Student: What surface does this binder cover on its target, a subtilisin inhibitor domain-containing protein from Streptomyces?

Target: MKRTLAHPLAAATLVGLALTGTATAAPGPGDSTATAPKPPTRLHLTVTDSAGVAKDVFLGCRPTGGNHPDAALACDALHDAGGDFDKLKGDPDAICTTEYDPVTAKAEGTYNEVPVSWEKEFGNACELNARTTPVFAF

Starting binder: NLFHRIERALVSGIKTTKMMIRILREYLDENEDDEDYEEYEMMRKMLRRRLRILRRMLRMLRAAAQ

Predicted starting complex, target first:
Amino acid sequence: MKRTLAHPLAAATLVGLALTGTATAAPGPGDSTATAPKPPTRLHLTVTDSAGVAKDVFLGCRPTGGNHPDAALACDALHDAGGDFDKLKGDPDAICTTEYDPVTAKAEGTYNEVPVSWEKEFGNACELNARTTPVFAF
Amino acid sequence: NLFHRIERALVSGIKTTKMMIRILREYLDENEDDEDYEEYEMMRKMLRRRLRILRRMLRMLRAAAQ
């Protein structure tokens, strides 16, 4: 993604003559990075139940952010999985019924600047939670 | 009764353990060059294991009450 204003005139004026003596008149001297960088992990997480009712959150990591109710632990779980949603450990000791009441989890965005597009159906909400908590526990 | 006391202790332990993991995750993300980074990472992994154990104990306690 390009963040330039697509306006090359400012760059040309800087290079021209006195690299040291430019914008001194009213410089934000040397502070070209006033805006905080975007976190490298930015995810839109969605869970859709069998009735088609969806809940969603946004999760940011490095730094922790978004509106996920347990963002720091979700980021920590993703770190342990290396960003691979299929390797989330969740709660491996959970015991779930075999009731079929499917839920679908979806993740879209980036993990450490790498695009993520992941979607998986689970047999019921207990199985989703057992395999993915806390990442999809919202 | 004893069940409710044990249940509250497990819930409190889970809450405290989650807080410690949160603090460590945020610290480690900001301090990748810390000389003791690996020590804190080991502590974080120990806390994740403790959390898993506490959750298991709580689940077993609640199942025994059914």

Tutor: It covers a short helix and nearby loops, rich in aspartates: target D70, D76, D80, D91 and D93. Two binder helices face them, largely with arginines. All structures and outcomes here are computed, so experiments might tell a different story.

Student: What do the swaps E26D and R55A do in the first round?

Tutor: Predicted binding is essentially unchanged. On binder helix 1, E26 only grazes target T64 and A72, while D26 hydrogen-bonds to T64. Position 55, on helix 2, makes no lasting contact either way. The pose shifts, and the starting design remains the parent sequence.

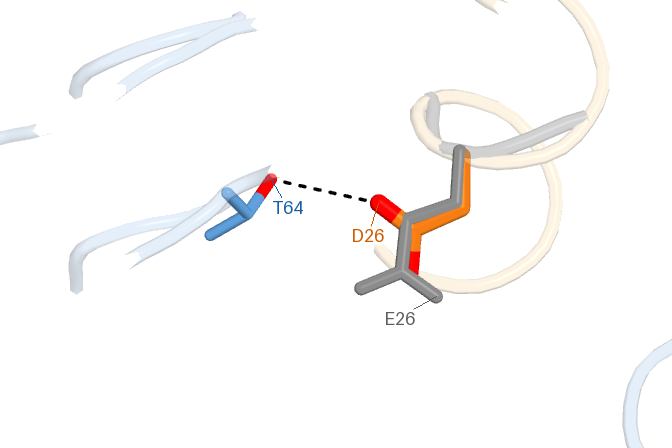
E26D near target T64, with the old side chain gray, the new one orange and target residues blue. Dashes in these pictures mark polar contacts in a single prediction; some don't hold up in repeat predictions, and the text doesn't count them.

Student: And D29S with R56F?

Tutor: The pair is predicted to destabilize the complex greatly. In the parent sequence, D29 on helix 1 rests against target R62, and R56 on helix 2 forms a salt bridge with target D93. Both charges go, and the variant has no reliable placement. This round cannot separate the two swaps.

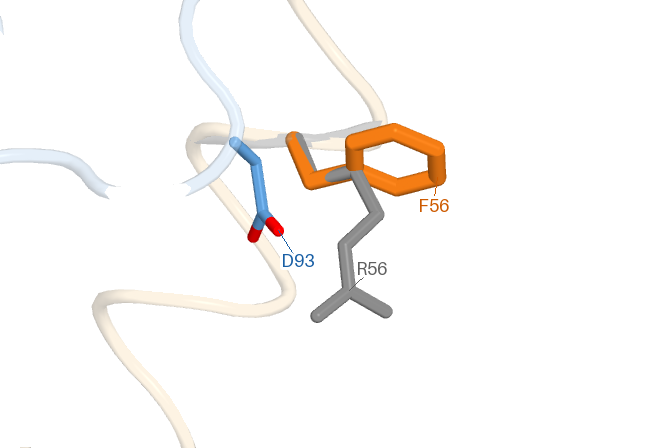
R56F overlaid on the parent pose, with target D93.

Student: How does R25A fare?

Tutor: Predicted binding is much weaker. From helix 1, R25 lies against target D76 and H79 and pairs its charge with D76. Alanine has neither the reach nor the charge, which probably explains why no convincing pose emerges.

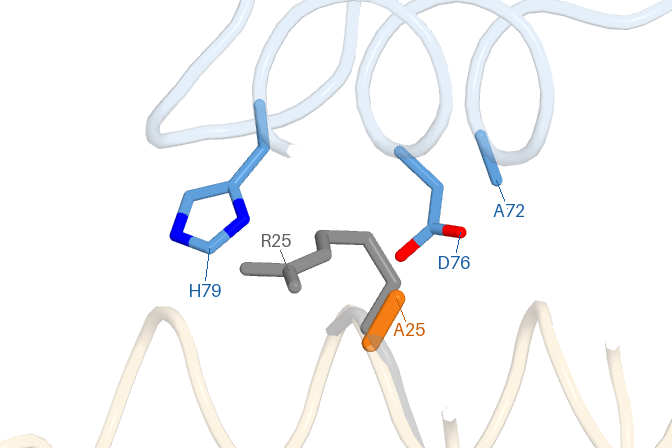
R25A overlaid on the parent pose, with target A72, D76 and H79.

Student: What about E39M and R52M?

Tutor: The modelled interface improves. Both sit on helix 2, where position 39 has no stable target contact before or after. R52 packs against target P92 and forms a salt bridge with D93, whereas M52 just brushes them. As the pose shifts, binder R22 gains packing with target L73 and R25 with C75, though K18 loses its bridge to D70. The repositioning may help, but neither swap can be credited alone. Both enter the parent sequence.

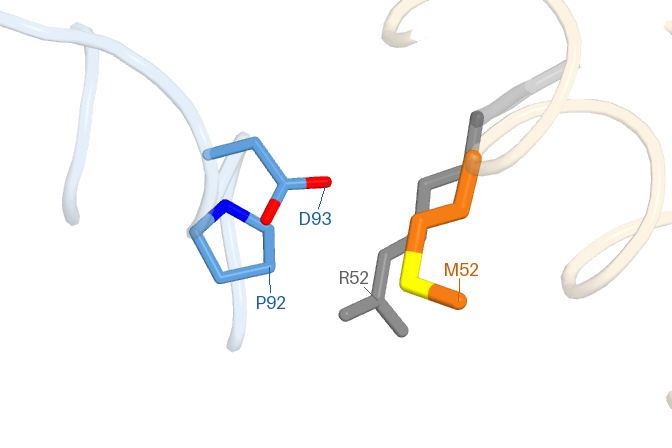
R52M beside target P92 and D93.

Student: What happens with D29W and R48H?

Tutor: The predicted effect is negative. W29 extends the contact with target R62 to C61, P63 and C75, and adds a backbone hydrogen bond. On helix 2, however, H48 replaces R48's salt bridges to target D76 and D80 with a hydrogen bond to D76. Binder R22 also loses its bridge to D70, while K18 gains one. The lost charge pairs may outweigh the added packing.

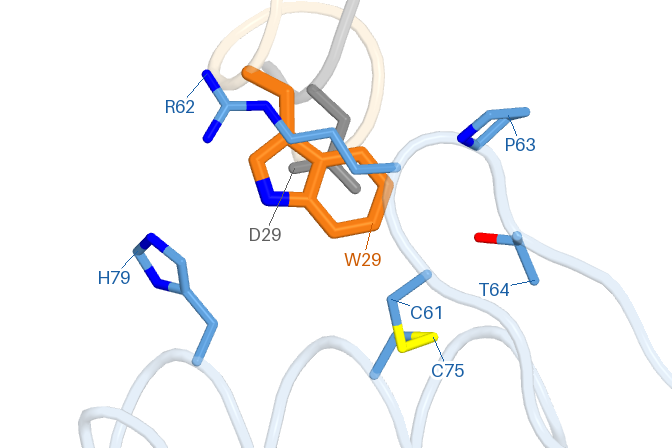
D29W among target C61, R62, P63, T64, C75 and H79.

Student: And E41H with R55K?

Tutor: They are predicted to impair binding severely, and the binder finds no dependable pose. In the parent sequence, these helix 2 residues only skim the target, E41 at H79 and R55 at G90. Such light contacts do not explain the loss.

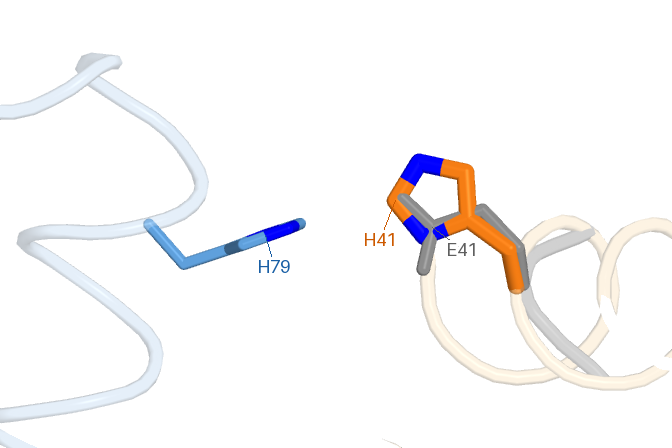
E41H overlaid on the parent pose, with target H79.

Student: What does R59H do?

Tutor: It is predicted to stabilize the complex greatly. Late in helix 2, R59 forms a salt bridge with target D91 and touches D93. H59 instead hydrogen-bonds to D91 and nestles against D91, D93 and A94. The pose shifts, bringing binder R55 against D91 and into a hydrogen bond with the G90 backbone, while R56 packs against D93. The compact ring probably lets the helix settle closer to this loop. H59 joins the parent sequence.

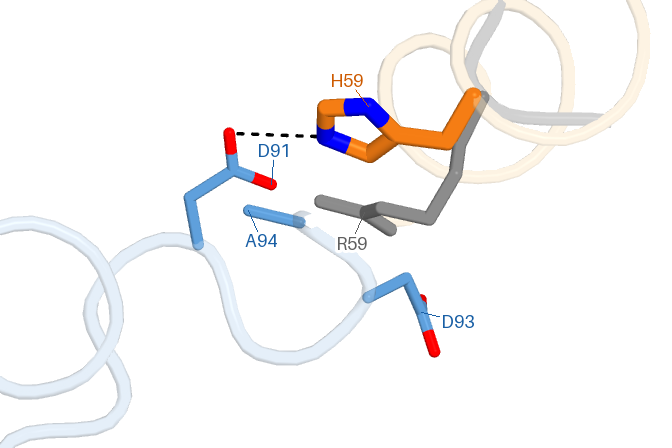
R59H with target D91, D93 and A94, the old binder overlaid on the new pose.

Student: How about R55Y?

Tutor: Predicted binding is weaker. Tyrosine still leans on target D91, but the hydrogen bond to the G90 backbone disappears and the pose moves. Arginine's flexible, hydrogen-donating side chain seems better suited to this loop now that H59 is present.

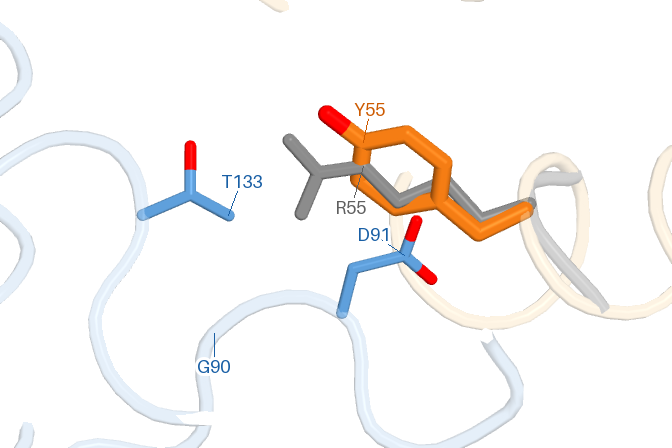
R55Y near target G90, D91 and T133.

Student: And R48D?

Tutor: The predicted effect is strongly negative, with no credible pose. R48 bridges target D76 and D80. Aspartate would remove both salt bridges and point a negative charge at two others, so repulsion is a likely cause.

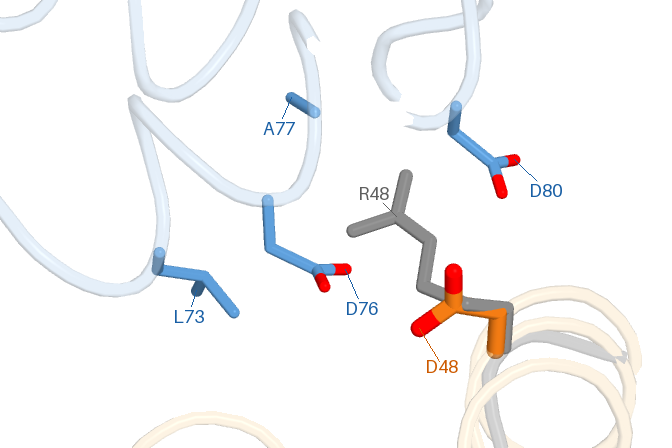
R48D overlaid on the parent pose, with target L73, D76, A77 and D80.

Student: What comes of D29Q and R55N?

Tutor: The modelled interface deteriorates sharply, leaving the binder's position uncertain. Glutamine removes the negative charge beside target R62, and asparagine may be too short to reach G90 and D91 as R55 does. Either swap could be responsible.

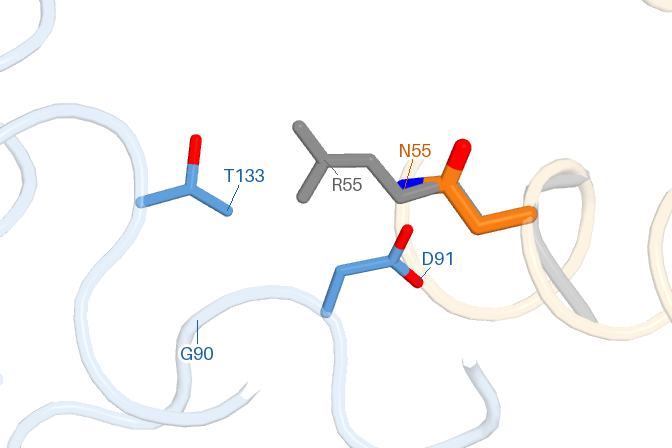
R55N overlaid on the parent pose, with target G90, D91 and T133.

Student: What about E41R?

Tutor: It is predicted to impair binding greatly. In the current parent sequence, E41 hydrogen-bonds to target H79, and the variant lacks a trustworthy pose. Arginine cannot accept that bond, and it may repel the binder's own R44. An acidic target evidently does not favor positive charge everywhere.

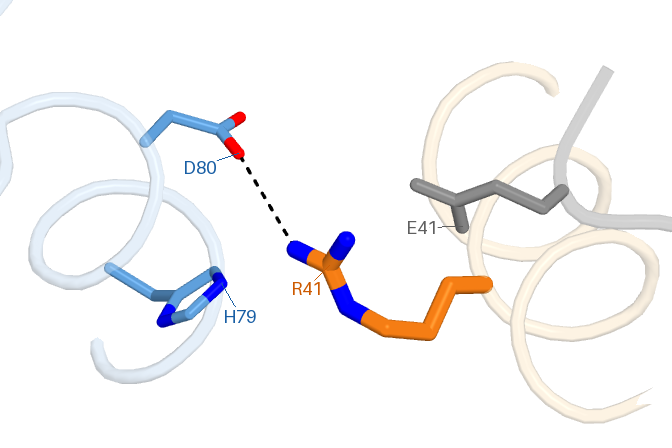
E41R near target H79 and D80.

Student: And R25N?

Tutor: Predicted binding is far weaker, with no well-defined pose. R25 now stretches across target C75, D76 and H79, keeping its salt bridge to D76. Asparagine is polar but, like alanine, short and neutral. The position appears to need length, charge or both.

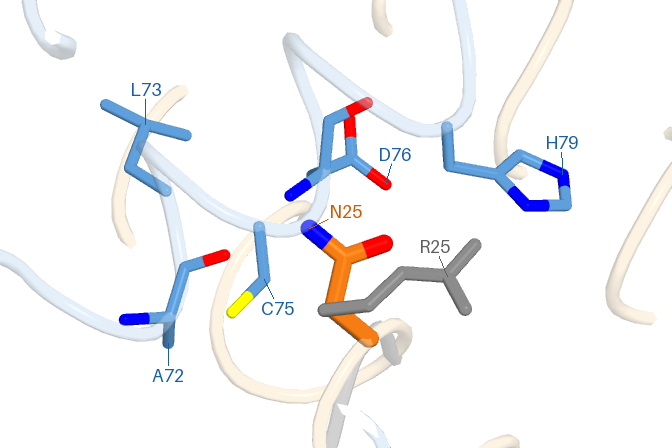
R25N overlaid on the parent pose, with target A72, L73, C75, D76 and H79.

Student: What does D29S do alone?

Tutor: It is predicted to destabilize the complex severely, and no reliable arrangement emerges. D29's contact with target R62 is packing rather than a salt bridge, but their opposite charges may still help position helix 1. Every variant replacing D29 fares worse in the predictions, though only this one isolates the position.

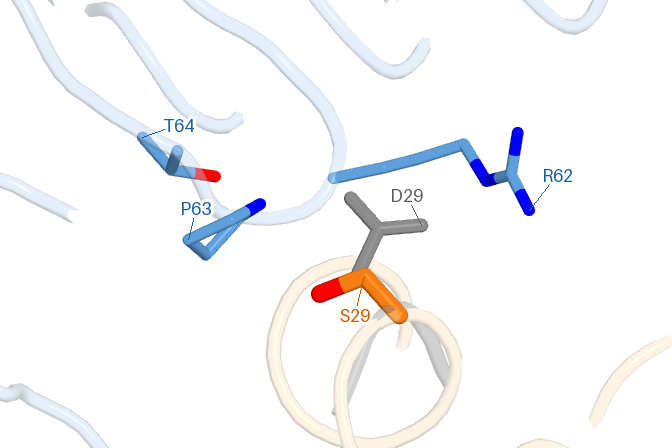
D29S overlaid on the parent pose, with target R62, P63 and T64.

Student: How does R22D turn out?

Tutor: The predicted effect is large and negative. On helix 1, R22 forms a salt bridge with target D70 and rests on A72. Reversing its charge probably turns attraction into repulsion, and the binder no longer has a clear placement.

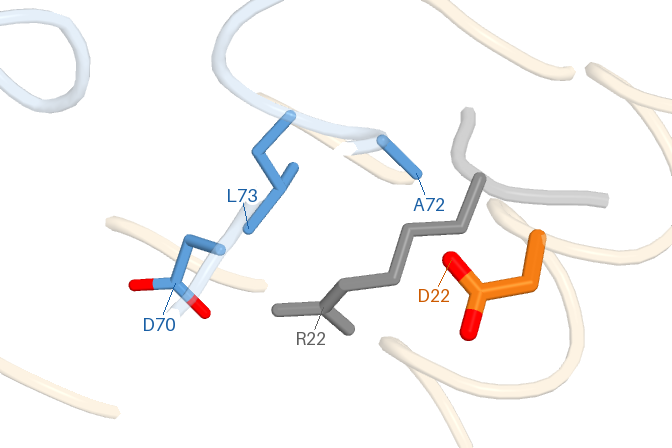
R22D near target D70, A72 and L73.

Student: And I21V with R55K?

Tutor: The modelled interface deteriorates greatly. On helix 1, V21 still touches target L73 and D76, as I21 does. K55 loses arginine's hold on G90 and D91, and the binder adopts a different pose. Keeping the charge does not preserve those contacts, although the smaller valine may share the blame.

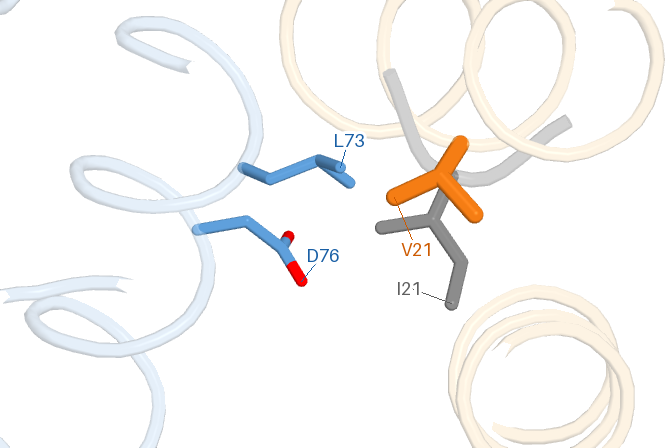
I21V beside target L73 and D76.

Student: What about R22Q?

Tutor: Predicted binding is much weaker. Glutamine stays against target A72 but loses the salt bridge to D70. Binder K18 picks up that bridge in a shifted pose, yet E41 loses its bond to target H79 and approaches the like-charged D80. Together with R22D, this suggests that a positive charge at 22 helps align the whole interface.

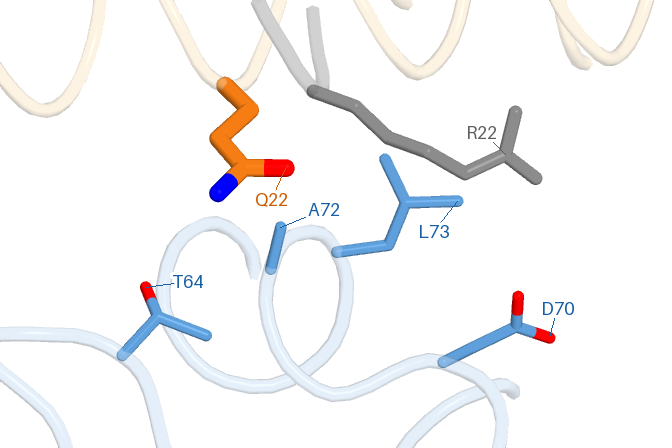
R22Q near target T64, D70, A72 and L73.

Student: And H59P?

Tutor: It is predicted to impair binding severely. The histidine's contacts with target D91, D93 and A94 vanish, and the pose changes. Proline cannot offer the same hydrogen bond and may also distort helix 2.

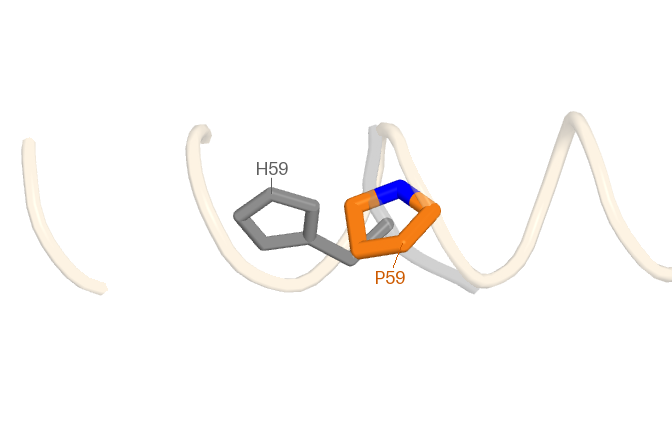
H59P, with the old binder overlaid on the new pose.

Student: Which design comes out best overall?

Tutor: The one carrying E39M, R52M and R59H, with far stronger predicted binding than the start and a confidently modelled interface.

Final binder: NLFHRIERALVSGIKTTKMMIRILREYLDENEDDEDYEMYEMMRKMLRRRLMILRRMLHMLRAAAQ

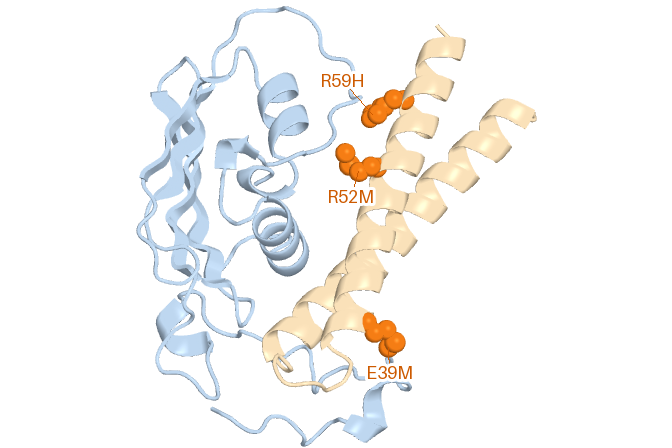
The final complex, with the target pale blue, the binder pale orange and the changed side chains as orange spheres.

Student: So what does this target want from a binder?

Tutor: The predictions favor long, positive side chains facing its aspartates: binder R22 at target D70, R25 at D76, and R48 at D76 and D80. Binder R44 adds bridges to D76 and D80, though it is never varied. Acidic residues suit the edges, with binder D29 and E32 near target R62, and E41 at H79. Binder I21 supplies hydrophobic packing on target L73.

At the target loop from G90 to A94, fit seems to matter as well as charge. The favored arrangement has a histidine ring at binder 59, R55 reaching the G90 backbone, R56 paired with D93, and M52 against P92. The predictions argue against shortening or neutralizing the arginines at 22, 25 and 48, placing acids opposite the target's aspartates, removing the acids at 29 and 41, or putting proline at 59.